# Edits to a nanobody against the methanesulfonate monooxygenase ferredoxin subunit

The target is the ferredoxin subunit of methanesulfonate monooxygenase from Pseudomonadota.

Target sequence: MNADDPTWSKLCSLAELKEDALHPMEIDGIPVLVVNGRDKRLVIPRSCPHMANSLAEGAFDGHVLTCTKHLWQWSIDEGGEPVGMAEAPLLCYETLESNGELFCRAATELKYEHEDDDA

Starting nanobody, numbered sequentially: QVQLVETGGGLVQAGGSLRLSCAASGNISSFHTVGWYRQAPGKQRELVAAIIRGDIEVYADSVQGRFTISRDNAKNAVYLQMNSLTPEDTAVYFCNAFSLSSRRLGPEDYYWGQGTQVTVSS

Structure prediction before any mutation:
Amino acid sequence: MNADDPTWSKLCSLAELKEDALHPMEIDGIPVLVVNGRDKRLVIPRSCPHMANSLAEGAFDGHVLTCTKHLWQWSIDEGGEPVGMAEAPLLCYETLESNGELFCRAATELKYEHEDDDA
Amino acid sequence: QVQLVETGGGLVQAGGSLRLSCAASGNISSFHTVGWYRQAPGKQRELVAAIIRGDIEVYADSVQGRFTISRDNAKNAVYLQMNSLTPEDTAVYFCNAFSLSSRRLGPEDYYWGQGTQVTVSS
């Protein structure tokens, strides 16, 4: 992956990311959440896979992200795989880290089935 | 192997209080999440309260301010204090614990108790 590819957008400097923290951000008007885990970093949609709840308000300990509405949980170390009661994995945007910068590819907003637009 | 056993359920009048206990056979301080779920007849099992990684308490909106979760690591137990009970709190209450393996990217252990009936009469 080459950061010079025009389909990559710079999301942030890695130096801006606090350890074990959630960082709400935008890529070209698309709301995203940077999950800066102890051992792994993901960029995900802000919506919970379960219901229209924001994961930006979730609990995060550096390894497990918890949506506190219904306690759906995901292992960030395993790339957003469900644990416990969660029945769906996190959707993840493609990322690239280059020269201390985090890039993201977000041509369209990733959405879960419960987020289908009304006519 | 971890076993969870709930006690303290029963019949109580609306407005009353009840305290549920969950005794664990394993070391409860090692669990990532411990908590309580409930299931009323004809309804899905729903979260009531949980403690995440020892410190963060989570409550369902319907119980916020009335219920308090706690744990006692020395007694290896989790508690649910339920105040201001209403008939809508009638359900089987299940203790639950979830542990992440200490192995690199290892499997998770997810444990349920058998449940204890809480019935709130009007």

All structures, and all judgments of whether binding rises, falls or holds, are computed rather than measured.

## V58W, F98M and Y110F

In predicted binding, V58W with F98M and Y110F is a large step backward from the parent, here the starting nanobody. In the parent, V58 lies against target T68 and L71, F98 against target Q73 and V83, and Y110 against target G84 and M85. The mutant cannot be placed reliably, so crowding by tryptophan is only one possible cause.

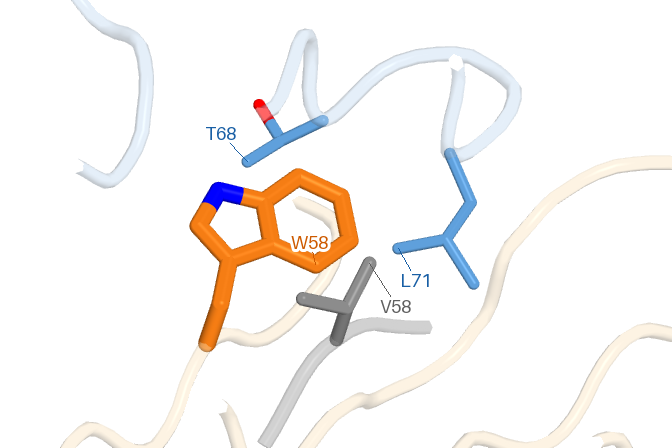
V58W beside target T68 and L71, with the old side chain gray, the new one orange and target residues blue. Here and below, any dashes link polar atoms that lie close in one sampled model; the discussion ignores those that don't recur across predictions.

## F98K and L100W

After F98K and L100W, the binder is expected to show a large loss in affinity. The edits replace CDR3 side chains that cover target V64, Q73 and V83. No dependable pose emerges, but a charge and a bulky ring may fit this largely nonpolar patch poorly.

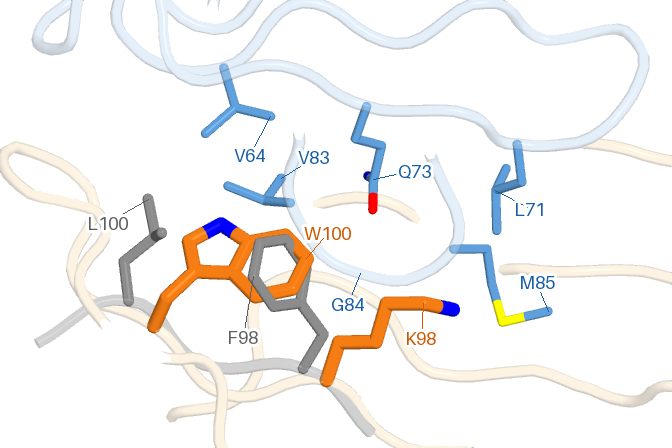
L100W and F98K with target V64, L71, Q73, V83, G84 and M85.

## H32Y and L105R

H32Y with L105R is predicted to destabilize the complex. In CDR1, Y32 still touches target V64 but only rests against target D61, to which histidine made a hydrogen bond. Binder position 105 has no lasting contact before or after, so the lost bond is the likelier cause, though neither edit is tested alone.

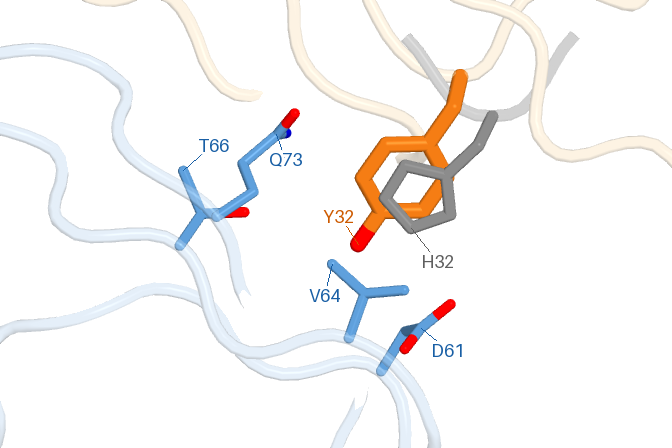
H32Y with target D61, V64, T66 and Q73.

## Y110D

When Y110D is introduced into the parent, modelled binding declines. The CDR3 tyrosine covers target G84 and M85, whereas aspartate finds no stable partner. The loss may reflect the missing packing, or an added negative charge near an acidic target.

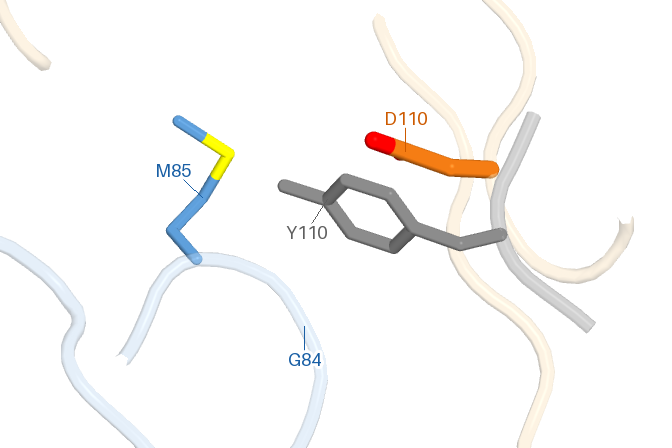
Y110D with target G84 and M85.

## R53L

In predicted binding, R53L is an improvement, and this mutant becomes the parent. The CDR2 residue exchanges a salt bridge with target D61 for packing against it. Binder Y110 gains a hydrogen bond to target Q73, and F98 shifts from target V83 to V64. Binder H32 loses its bond to target D61, and I52 leaves target T66. Leucine's shape may allow a better overall fit, outweighing an ion pair that must compete with water.

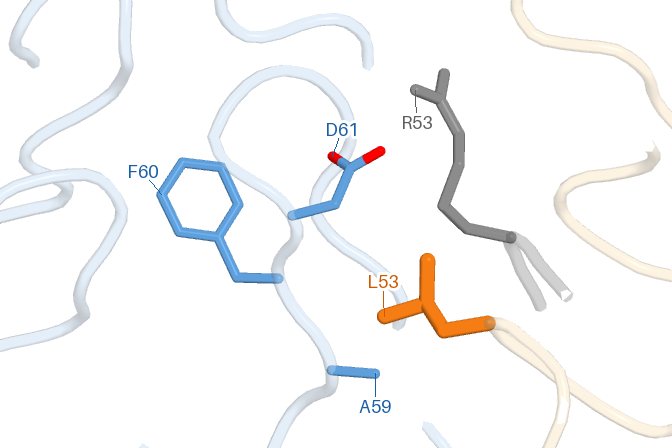
R53L with target A59, F60 and D61.

## R104Y and L105Y

After R104Y and L105Y, predicted affinity is about level with the parent, which is retained. Binder position 104 loses its salt bridge and packing with target E78. Position 105 leaves target V83 and only grazes S75 and E78, while binder F98 gains contact with target Q73. Either the lost contacts matter little here or the gain offsets them.

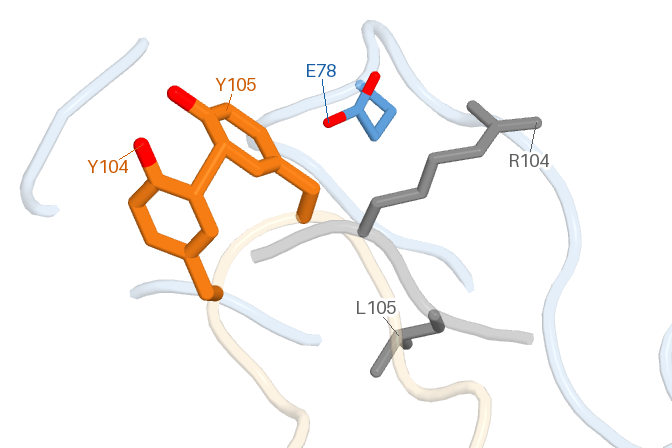
L105Y and R104Y near target E78, with the old binder laid onto the new pose.

## F98R, E108R and Y110N

Together, F98R, E108R and Y110N are predicted to stabilize the complex, and all are carried forward. Binder R98 replaces packing on target V64 with hydrogen bonds to target Q73 and the L71 backbone. R108, whose predecessor had no steady contact, forms a salt bridge with target E78 and lies against V83. N110 gives up tyrosine's packing and its bond to target Q73, merely brushing G84 and M85.

Binder L100 also gains target Q73 and V83, I52 regains target T66, and A50 loses its packing on target L71. The arginines plausibly suit the oxygen acceptors and negative charge here, but the individual contributions are unresolved.

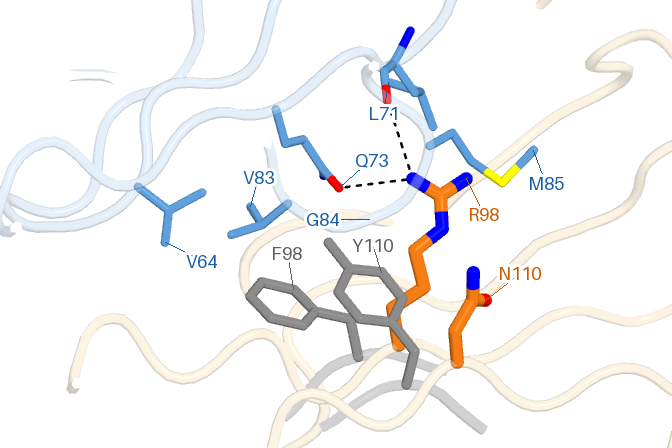
F98R and Y110N with target V64, L71, Q73, V83, G84 and M85.

## I52V, L100P and R103G

When I52V, L100P and R103G enter the parent, computed binding declines sharply. The shorter V52 hardly reaches target T66 and L71, against which isoleucine packed. P100 keeps target V83 but trades Q73 for V64, and G103 loses faint contacts with target D39 and E78. Binder R108 and W112 also lose their packing on target V83 and M85, respectively. Thinner packing and an altered CDR3 backbone may both contribute.

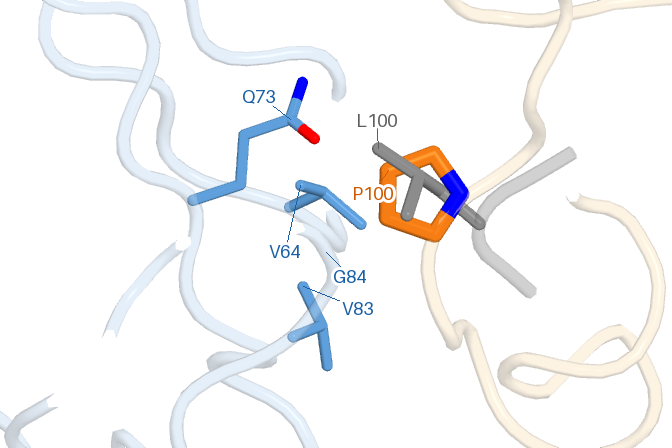
L100P with target V64, Q73, V83 and G84.

## L53Y and S102Q

In predicted binding, L53Y with S102Q is a step backward. Where leucine touched only target D61, Y53 packs broadly and hydrogen-bonds to target T66 and the backbones of A59, F60 and V64. Q102, however, loses serine's contact with target H63 and its bond to D77. Elsewhere, binder A50 and R98 gain packing while L100 and R108 lose some. The losses around CDR3 may outweigh the gains, or the tyrosine's bonds may not repay the cost of burying polar groups.

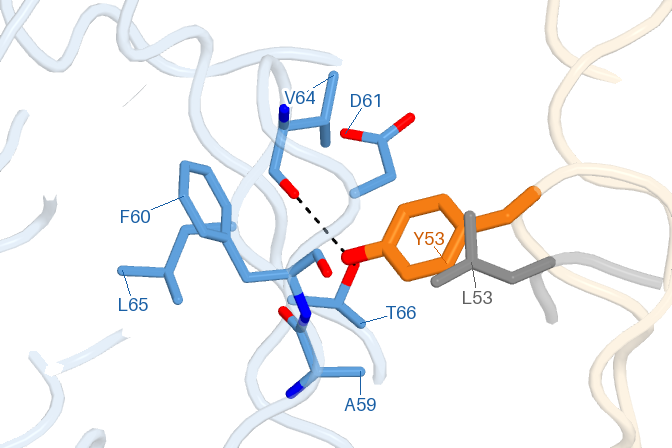
L53Y with target A59, F60, D61, V64, L65 and T66.

## S102G and R108N

After S102G and R108N, the binder is expected to gain affinity, and this mutant becomes the parent. G102 replaces serine's contacts at target H63 and D77 with a backbone hydrogen bond to target S75. N108 gives up the salt bridge to target E78, stays against V83 and bonds to the G84 backbone. Binder R103 now packs against and hydrogen-bonds to target H63, while I52 leaves target T66. Glycine may let the loop settle closer, although this mutant does not separate the two edits.

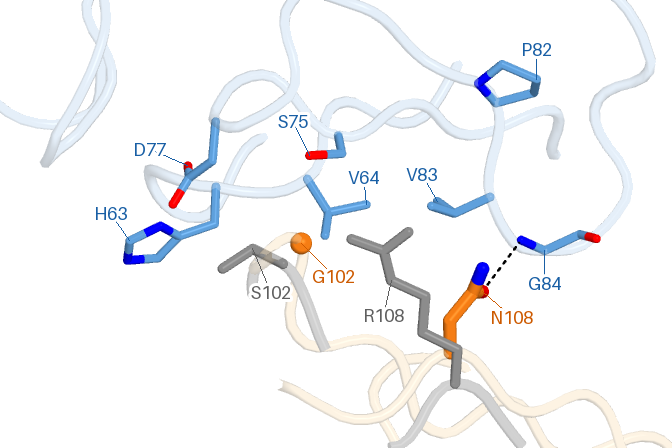
S102G and R108N with target H63, S75, D77, V83 and G84.

## L100V, N108L and N110G

The combination of L100V, N108L and N110G greatly destabilizes the modelled complex. None of the new residues holds a contact, so L100's packing on target V64, Q73 and V83 disappears, as does N108's hold on target V83 and G84. Binder R98 loses target M85 and the L71 backbone, and H32 loses target V64. Added packing by binder A50 and I52 apparently cannot make up for a loosened CDR3.

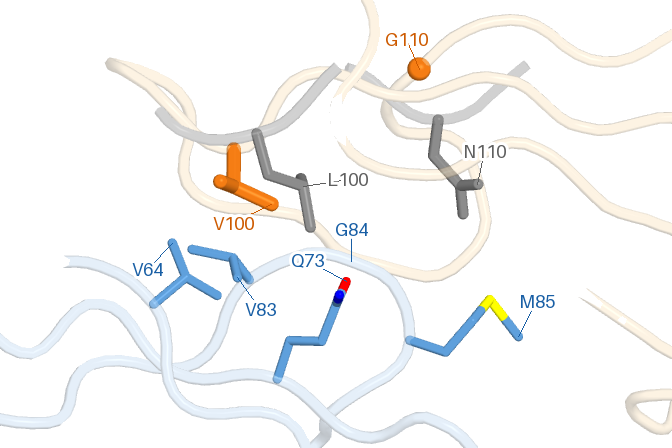
L100V and N110G with target V64, Q73, V83, G84 and M85.

## L53I, S101D and N108K

When L53I, S101D and N108K are introduced, predicted binding falls steeply. I53 extends its packing from target D61 to A59 and F60, but D101 loses a light touch on target H63 and V64, and K108 loses target V83 and G84. Binder R103 loses its bond to target H63, and L105 replaces R104 against target E78. The new charges may displace CDR3, though a cost from isoleucine cannot be excluded.

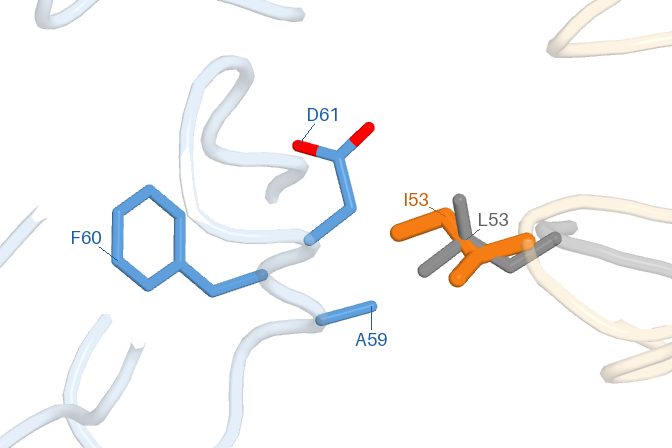
L53I with target A59, F60 and D61.

## T33F and L53E

In computed binding, T33F with L53E is a major setback. Phenylalanine cannot make the hydrogen bond from binder T33 to target Q73, and glutamate puts a negative charge where leucine meets target D61. Either could be harmful, but the mutant has no trustworthy pose in which to check.

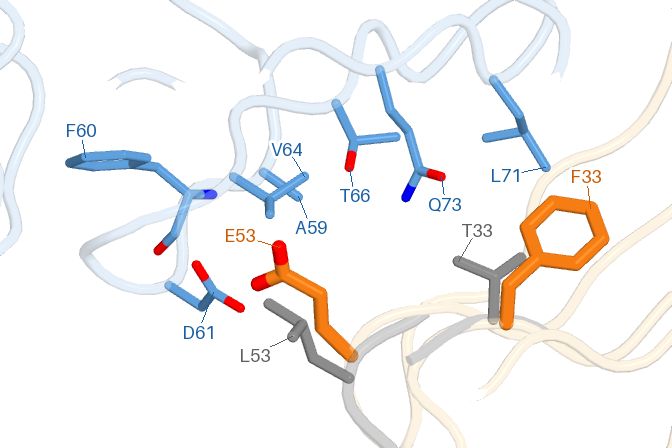
L53E and T33F with target A59, F60, D61, V64, T66, L71 and Q73.

## A50R and L53F

After A50R and L53F, a large loss in affinity is predicted. In the parent, the small A50 just reaches target L71, and L53 rests on target D61. Larger side chains may overcrowd CDR2, though the mutant's placement is too uncertain for contacts to explain the result.

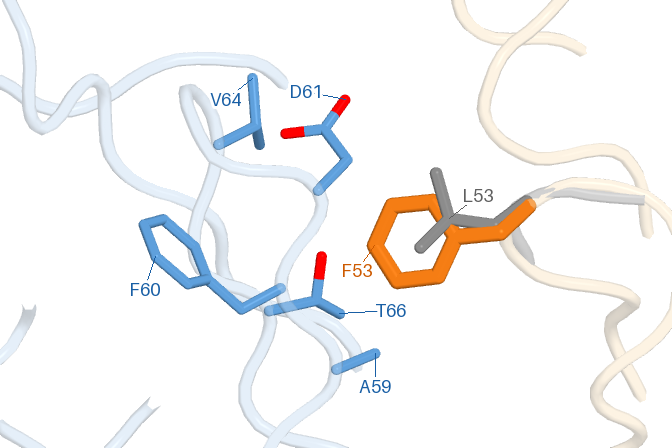
L53F with target A59, F60, D61, V64 and T66, the mutant laid onto the parent's pose.

## G102S

G102S is predicted to destabilize the complex severely. The restored serine touches target H63, but the backbone bond to target S75 is gone. Binder L100 loses target V64, R103 its bond to target H63, and R104 its packing on target E78. This single edit shows that glycine matters in this parent, probably by permitting a loop shape that also positions its neighbors.

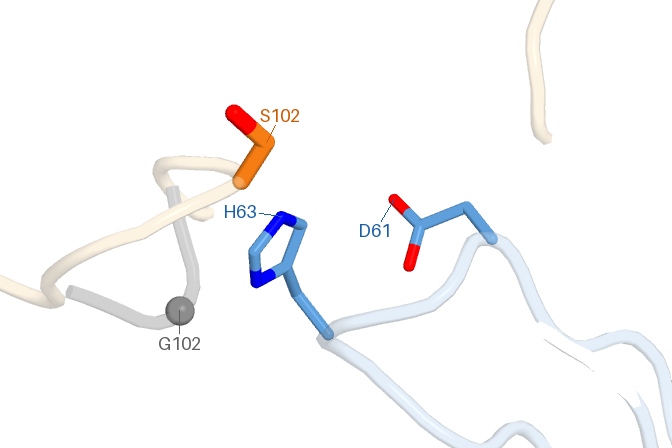
G102S with target D61 and H63, the old binder laid onto the new pose.

## The final design and what the predictions favor

The best design carries R53L, F98R, S102G, E108N and Y110N. Its predicted binding is far better than that of the starting nanobody, and its interface is modelled with confidence.

Final sequence: QVQLVETGGGLVQAGGSLRLSCAASGNISSFHTVGWYRQAPGKQRELVAAIILGDIEVYADSVQGRFTISRDNAKNAVYLQMNSLTPEDTAVYFCNARSLSGRRLGPNDNYWGQGTQVTVSS

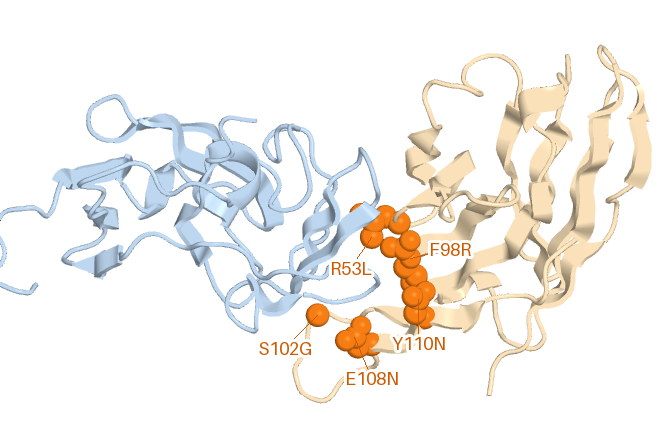
The final complex, with the target pale blue, the binder pale orange and side chains that differ from the start as orange spheres.

The predictions favor a CDR3 that combines nonpolar packing with hydrogen bonds. Glycine at 102 has the most direct support, bonding through its backbone to target S75. Combined edits support arginine at 98 for target Q73 and the L71 backbone, leucine at 100 for target V64, Q73 and V83, and asparagine at 108 for target V83 and G84. In CDR2, leucine at 53 is favored over arginine against target D61.

Unchanged binder residues complete the interface. L47, I52 and V58 surround target L71, and the aromatic Y37 and W112 meet target M85. Binder H32 lies on target V64, T33 bonds to target Q73, R103 bonds to target H63, and the binder's own D61 pairs with target K69.

The predictions disfavor serine at 102 in the final loop and aspartate at 110 in the starting one. Less certainly, because the edits came in groups, they disfavor bulky residues at 33, 50 and 58, aromatic or acidic residues at 53, and replacement of L100. They also show that added contacts at one position need not improve a design when CDR3 loses its hold elsewhere.